Target, a DUF2383 domain-containing protein from Sphingomonadaceae: MFENENGSLTVLKTLTDTLADSVNGYRDAAQHVEAAEFRQLFTQLGDDRNQALSDLKAEVARLGGSVDSDGSTLGYLHQRWLDFKASVTGRDDKAIIDEVERGEDYLKDKFETALNADSLDPATRAPIERAYASVRQGHDRVRDLKHSLEGQSVGG

Starting minibinder: PPLTPAQIEELREFRPLMREIYGFLGDAIGRNPGDEALRRRSVLFVRMIRRIFLESLAERVRNQ

The predicted pose of the binder on its target:
């Protein structure tokens, strides 16, 4: 009862769903990307997101709640869309990275929204901020990767 | 029956995905106007995406 009225549990539900989507999305992207360097990066970022997911699940447990961490229907549909695009155009590392960046922007925006929520308990803010730091780092690494691909098209 | 705030938010997030899908498919079909297999696969894919999303919403309503 009170967990459903607790803004912190509502916020954590959204964040854990979105993190689970991110883990699944990186796994899918790593399977589609051709370049080994990108495959290694996406695997590591998936692991980082899984750690953040575990940390926030621990906060849910501390609050006496429970969450389903398999991901969301919308996240599943984004993954099916990536698969379909690949089946039409063949492997396209840039397109895969663009989809990864969309997911990273979405995840970052969800965390920023959560940290601005008036209903968030101060004690719950700390683990969300720590997870957000990891999210920002991954977001920046994906942005830098995309930027480096655009720089590769610039001749010397 | 009106949608809950959570369902409204899901619709708001689903619409950009569908817009991207329609844009991509329109371009792909336009570049390949005689490719009937591409058109057929695209129709089936769009139907699948929509069915999965709508069934998820319907299941949530039934479990209220």
């Amino acid at each position: 009862m009170f967990e459903n009225e607790n803004g912190s549990l509502t916020v954590l539900k959204t964040l854990t769903d979105t993190l689970a989507d991110s883990v699944n999305g990186y796994r899918d992207a790593a399977q589609h990307v051709e370049a080994a360097e990108f495959r290694q990066l996406f695997t590591q970022l998936g692991d980082d997101r899984n750690q953040a997911l575990s940390d926030l699940k621990a906060e849910v447990a501390r609050l006496g709640g429970s969450v389903d961490s398999d991901g969301s229907t919308l996240g599943y549909l984004h993954q099916r869309w990536l698969d379909f695009k690949a089946s039409v155009t063949g492997r396209d590392d840039k397109a895969i990275i663009d989809e990864v960046e969309r997911g990273e922007d979405y995840l970052k925006d969800k965390f920023e929204t959560a940290l601005n929520a008036d209903s968030l308990d101060p004690a719950t803010r700390a683990p969300i901020e720590r997870a957000y730091a990891s999210v920002r780092q991954g977001h920046d690494r994906v942005r830098d990767l995309k930027h480096s691909l655009e720089g590769q098209s610039v001749g010397g | 029956p009106p949608l809950t705030p959570a369902q409204i938010e899901e619709l708001r997030e689903f619409r950009p995905l569908m817009r991207e899908i329609y844009g991509f498919l329109g371009d792909a079909i336009g570049r390949n106007p005689g490719d009937e297999a591409l058109r057929r696969r695209s129709v089936l894919f769009v139907r699948m995406i929509r069915r999965i999303f709508l069934e998820s919403l319907a299941e949530r309503v039934r479990n209220q």

All structures and binding outcomes described here are computed, not measured.

## Variant 1: positions 9, 14 and 20

The replacements E9→A, F14→N and E20→D, all in the binder's first helix, put this variant far behind the starting design in the prediction. Originally, F14 rests against target L74 and L77, E20 hydrogen-bonds to target W81 and pairs with K85, and E9 only grazes target K110. The variant cannot be placed reliably, so its contacts are unknown. Trading a hydrophobic ring for a polar amide beside two leucines is a plausible cause, though F14→N is not tested alone. The starting design remains the baseline.

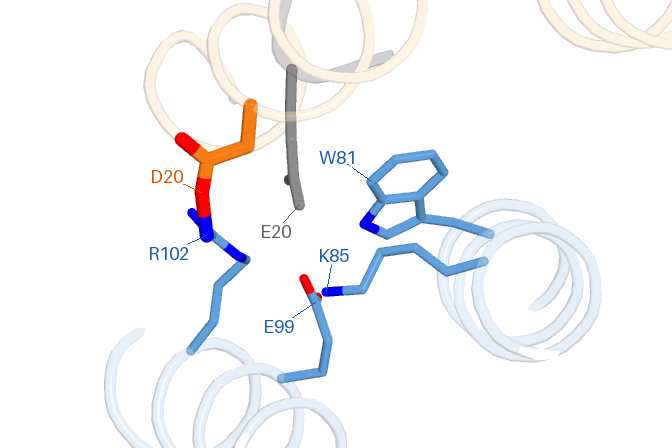
E20→D with target W81, K85, E99 and R102; close-ups show the old side chain in gray, the new one in orange and target residues in blue. These views use one predicted model apiece and draw its polar contacts as dashes; some don't hold up in repeat predictions, and the text doesn't count them.

## Variant 2: position 48

M48→D, in the second helix, leaves predicted binding about the same. The methionine only brushes target R80, whereas the aspartate forms a salt bridge with it, and binder L25 gains contact with target W81. The charge pair may repay little more than the cost of drawing both groups out of water. M48 stays.

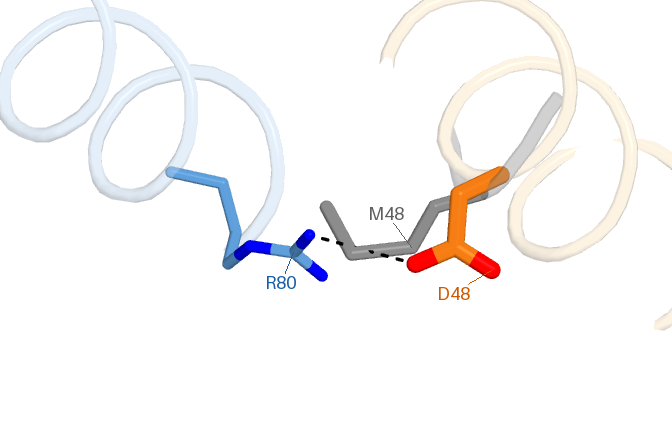
M48→D beside target R80.

## Variant 3: position 1

With P1→N, the variant comes out level with the baseline in the prediction. Neither residue, at the tip of the binder's N-terminal loop, keeps any contact with the target, which probably explains the indifference. The replacement is not kept.

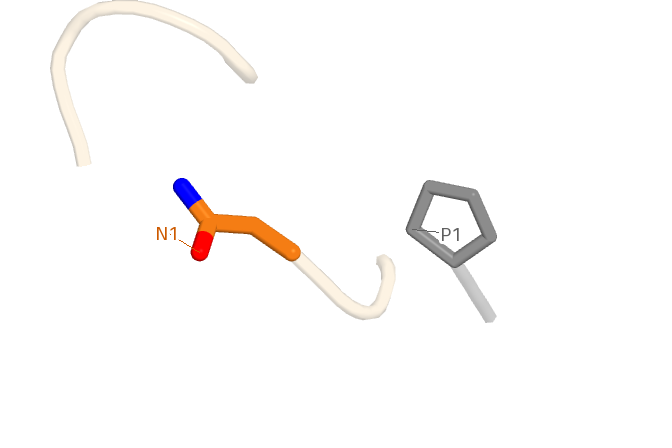
P1→N, with the old binder overlaid on the new pose and no target residue near enough to draw.

## Variant 4: positions 20 and 24

Together, E20→D and F24→D in the first helix make no appreciable difference to predicted binding. F24 spreads across target W81, K85, V88 and T89. D24 still touches W81 and forms salt bridges with target K85 and R102, but sits near the like-charged target E99. The shorter D20 gives up W81 and K85, and binder L17 loses some packing. New charge pairs may offset these losses. Neither replacement is kept, but the result suggests that E20→D alone does not explain variant 1.

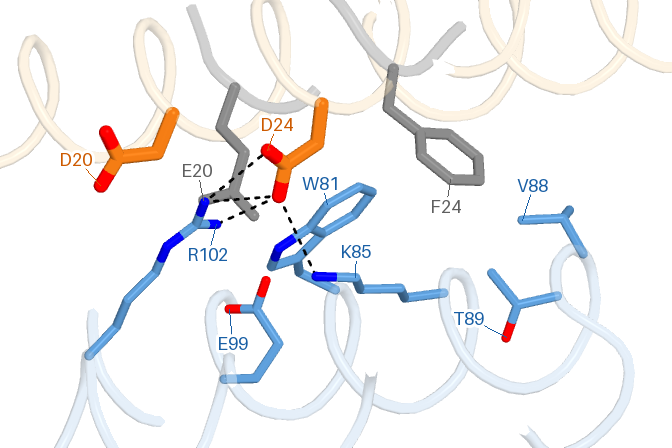
F24→D and E20→D among target W81, K85, V88, T89, E99 and R102.

## Variant 5: position 21

I21→M is predicted to bind about as well as the baseline. Both side chains reach from the first helix to target W81, and flexible methionine appears to fill the same hydrophobic role. Elsewhere, binder L25 picks up target W81 while binder E13 loses target L74. The baseline keeps I21.

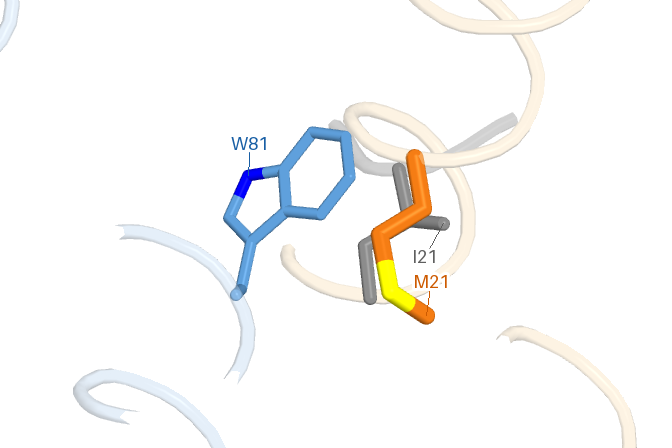
I21→M against target W81.

## Variant 6: positions 2 and 49

The pair P2→F and I49→L has little effect on the prediction. Position 2, in the N-terminal loop, makes no lasting target contact with either residue. In the second helix, leucine meets target L77 just as isoleucine does, as might be expected of two aliphatic side chains of equal size. Neither is carried forward.

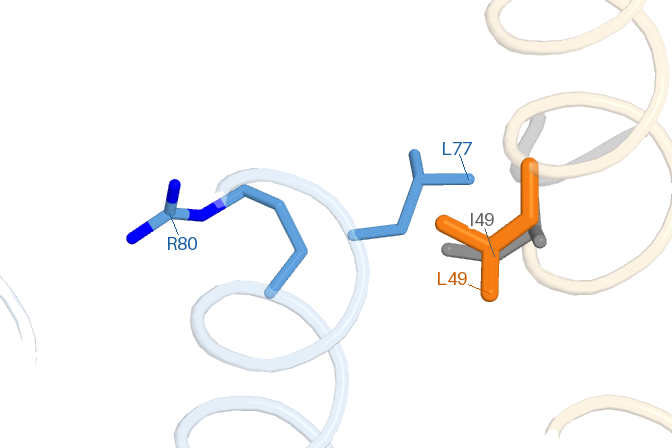
I49→L near target L77 and R80.

## Variant 7: position 21

I21→F is predicted to weaken binding. The phenylalanine still lies against target W81, but binder L17, one helical turn away, loses its contacts with target L77, H78 and W81. A new contact between binder E10 and target L74 apparently does not compensate. Since methionine is tolerated here, the likely trouble is a bulky, rigid ring that pushes its neighbour off the target. I21 is retained.

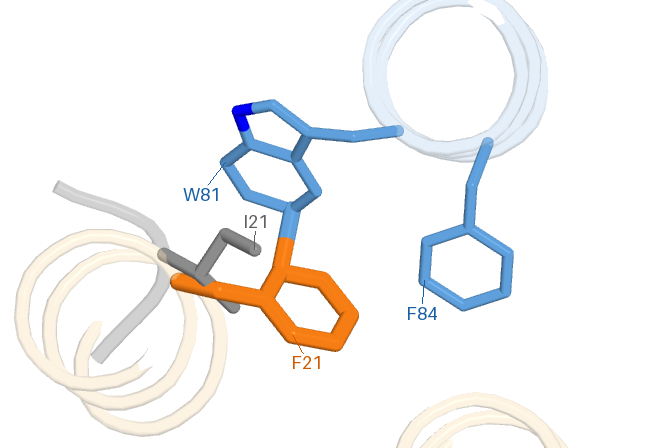
I21→F with target W81 and F84.

## Variant 8: positions 17 and 45

Combining L17→K in the first helix with F45→Y in the second gives a variant predicted to bind far worse. L17 touches target L77, H78 and W81, while K17 keeps only W81. Binder F14 also loses target L77, and binder E20 loses W81. Y45 preserves the packing against target R80, W81 and F84 and adds a hydrogen bond to the W81 backbone. A charge placed in a largely hydrophobic patch is the likelier culprit, although the tyrosine cannot be ruled out. Both are dropped.

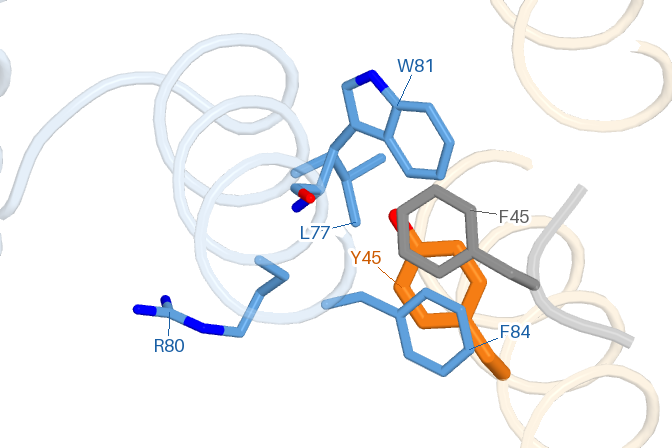
F45→Y among target L77, R80, W81 and F84.

## Variant 9: positions 17, 26 and 28

With L17→F, G26→A and A28→L in the first helix, the variant comes out ahead in the prediction. F17 keeps the leucine's contacts with target L77, H78 and W81 and adds L74, while binder F14 largely withdraws from L74 and L77. L28 reaches target V88, which the small alanine does not, and binder L25 gains target W81. A26, like the glycine, stays off the target but may steady the helix. Wider hydrophobic coverage is a reasonable explanation, though no single replacement can be credited. All three enter the baseline.

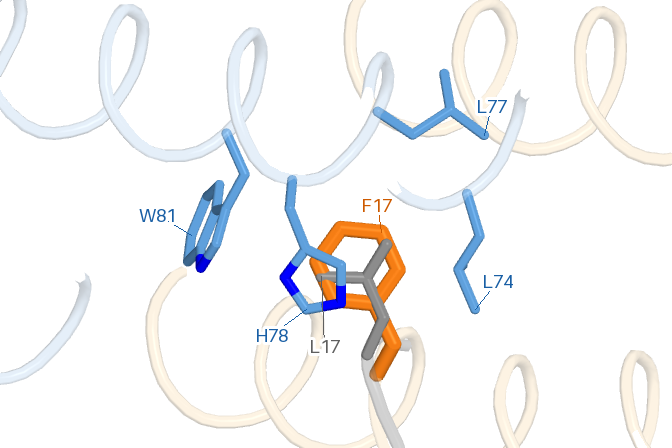
L17→F with target L74, L77, H78 and W81.

## Variant 10: positions 13, 24 and 28

E13→M, F24→R and L28→M, again in the first helix, fall behind the new baseline in the prediction. E13 hydrogen-bonds to target Y106 and forms a salt bridge with K110; methionine does neither and settles on target L74. R24 keeps the phenylalanine's contact with target W81 but loses K85 and T89, and its salt bridge to target E99 brings it close to the positive R102. M28 retains target V88 and adds W81. The lost polar contacts and the charge repulsion could both contribute. None is kept.

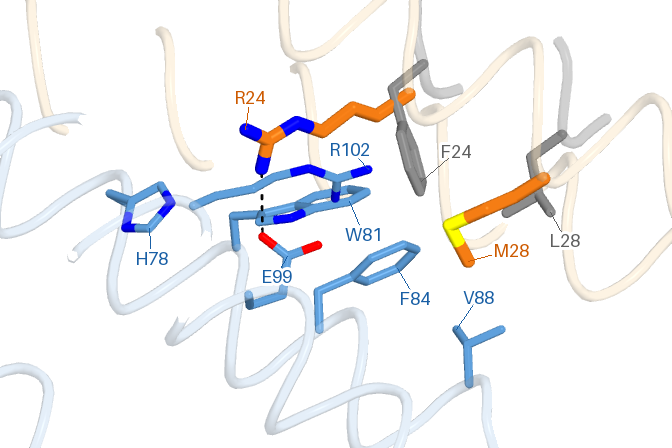
F24→R and L28→M near target W81, V88, E99 and R102, with the old binder overlaid on the new pose.

## Variant 11: positions 48 and 52

Making both M48→D and I52→E in the second helix is predicted to weaken binding. E52 keeps the isoleucine's contact with target L77 and gains a salt bridge to target R80. D48 only skims R80, where the methionine has no stable contact. These contacts do not explain the decline; two acids one turn apart may repel each other. The baseline is unchanged.

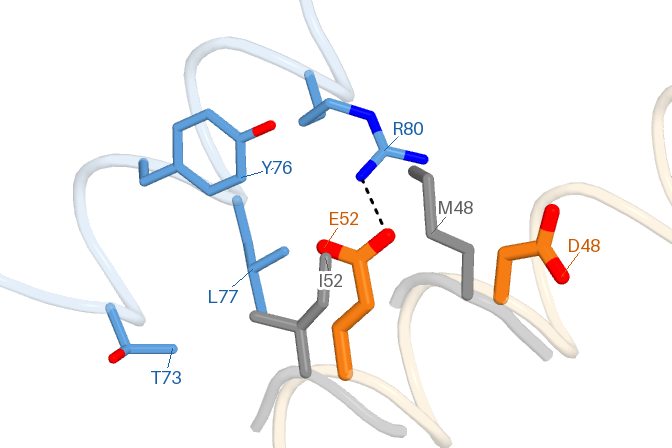
I52→E and M48→D with target T73, Y76, L77 and R80.

## Variant 12: position 19

R19→A neither strengthens nor weakens predicted binding to any real degree. This first-helix position makes no persistent target contact as arginine or alanine, so its charge seems to matter little to the interface. R19 stays.

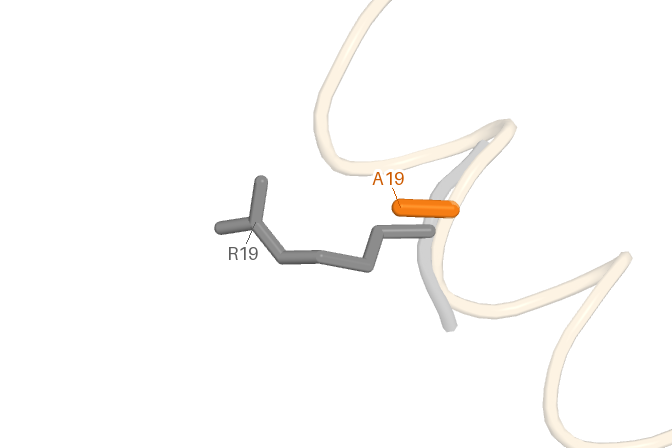
R19→A, with no target residue close enough to show.

## Variant 13: positions 13, 14 and 53

The variant carrying E13→D, F14→Y and F53→I is predicted to bind worse. Aspartate keeps the negative charge but is one carbon shorter, and it touches target L74 in place of Y106 and K110. Y14 lies against target T73, L74 and L77, where F14 only grazes the two leucines. In the second helix, I53 keeps the contact with target L77. As in variant 10, the decline accompanies the loss of E13, suggesting that its reach matters, though neither variant isolates it. All three are discarded.

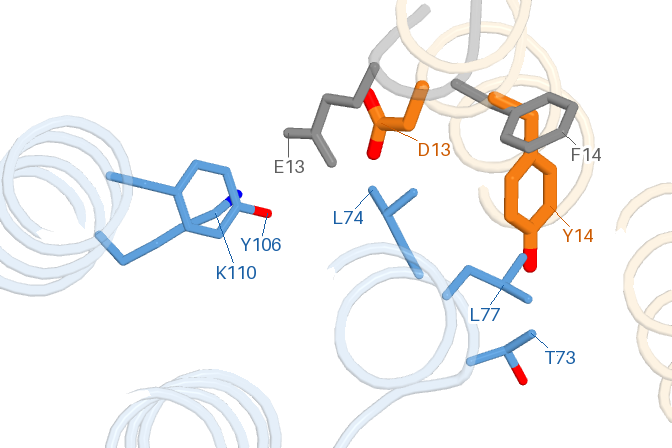
E13→D and F14→Y with target T73, L74, L77, Y106 and K110.

## Variant 14: positions 16 and 52

P16→A together with I52→E is predicted to strengthen binding. Position 16 stays clear of the target before and after, and E52 touches target L77 as the isoleucine does, this time without a salt bridge to R80. The gains lie elsewhere: binder F14 regains target L74, and binder E20 pairs with target R102. Removing a proline may let the first helix sit more favorably. That would fit the decline seen with I52→E in variant 11, but P16→A is never tried alone. Both replacements join the baseline.

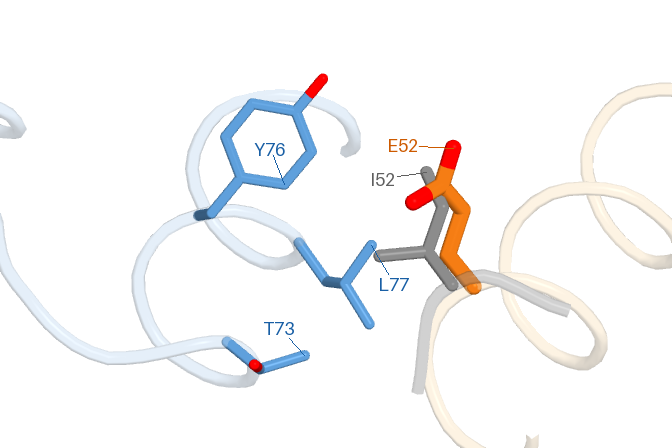
I52→E beside target T73, Y76 and L77.

## Variant 15: position 20

On its own, E20→P comes out ahead in the prediction. The glutamate hydrogen-bonds to target W81 and pairs with R102, but also lies near the negative target E99. Proline makes only a glancing contact with R102. Binder R41 gains packing against target F84, while binder F14, F17 and L25 each lose a contact. Relief of repulsion from E99, or a proline-induced adjustment of the first helix, may outweigh the losses; the contacts alone do not settle it. P20 is carried forward.

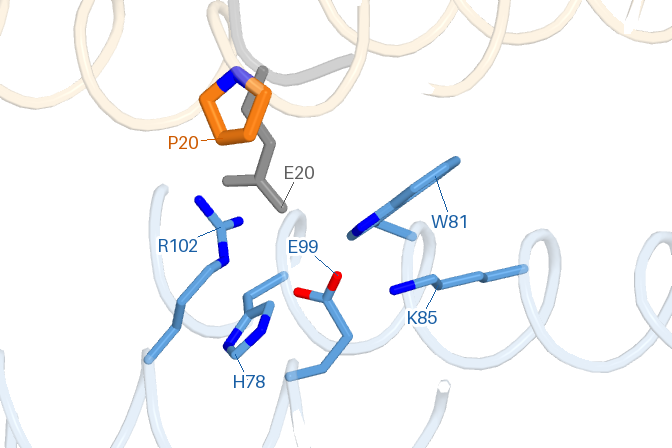
E20→P among target H78, W81, K85, E99 and R102.

## Variant 16: positions 52 and 56

E52→I and S56→D, in the second helix, leave the prediction essentially unchanged. Either residue at 52 touches target L77. D56 preserves the serine's hydrogen bond to target T73 and adds some packing there. The tie suggests that glutamate at 52 is not essential, unless D56 masks its loss. Neither replacement is adopted.

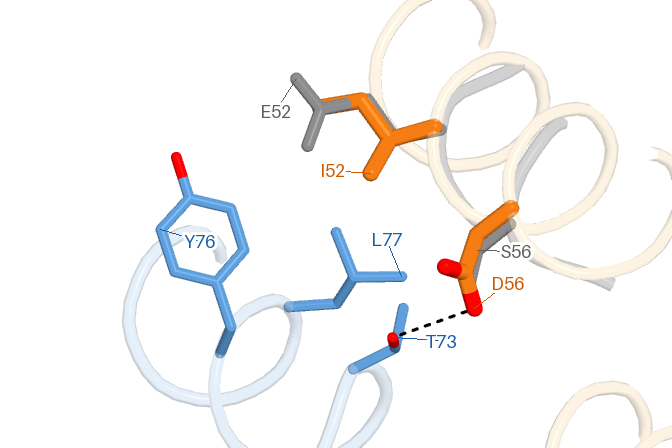
E52→I and S56→D with target T73, Y76 and L77.

## The resulting design

Variant 15 is the best overall and is predicted to bind far better than the starting design. It carries P16→A, L17→F, E20→P, G26→A, A28→L and I52→E.

Final sequence: PPLTPAQIEELREFRAFMRPIYGFLADLIGRNPGDEALRRRSVLFVRMIRREFLESLAERVRNQ

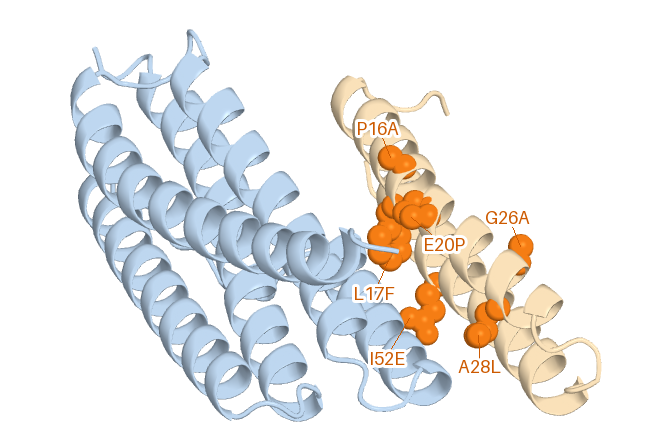
The whole final complex, with the target in pale blue, the binder in pale orange and side chains that differ from the start as orange spheres.

## What the predictions favor

The predictions favor broad hydrophobic coverage of the target's helical face from L74 to V88. Binder F14, F17, I49 and F53 gather around target L77. Binder I21, F24, L25 and F45 surround target W81, and binder L28 and L38 cover target V88. Phenylalanine at 17 and leucine at 28 are favored as part of one combined change. Position 21 suits isoleucine or methionine, and 49 accepts isoleucine or leucine.

Polar contacts border this patch: binder E13 with target Y106 and K110, binder R41 with target S87, and binder S56 with target T73. Glutamate appears to offer both the charge and the length needed at 13. At 20, near target E99, proline is preferred to glutamate, at least once the proline at 16 is gone.

The predictions argue against phenylalanine at 21 and, less directly because other replacements accompany them, against asparagine at 14, lysine at 17, arginine at 24 and replacing E13. Acids at both 48 and 52 are also disfavored. An added salt bridge is not enough in itself: none of the variants that form one from position 24, 48 or 52 is predicted to bind better.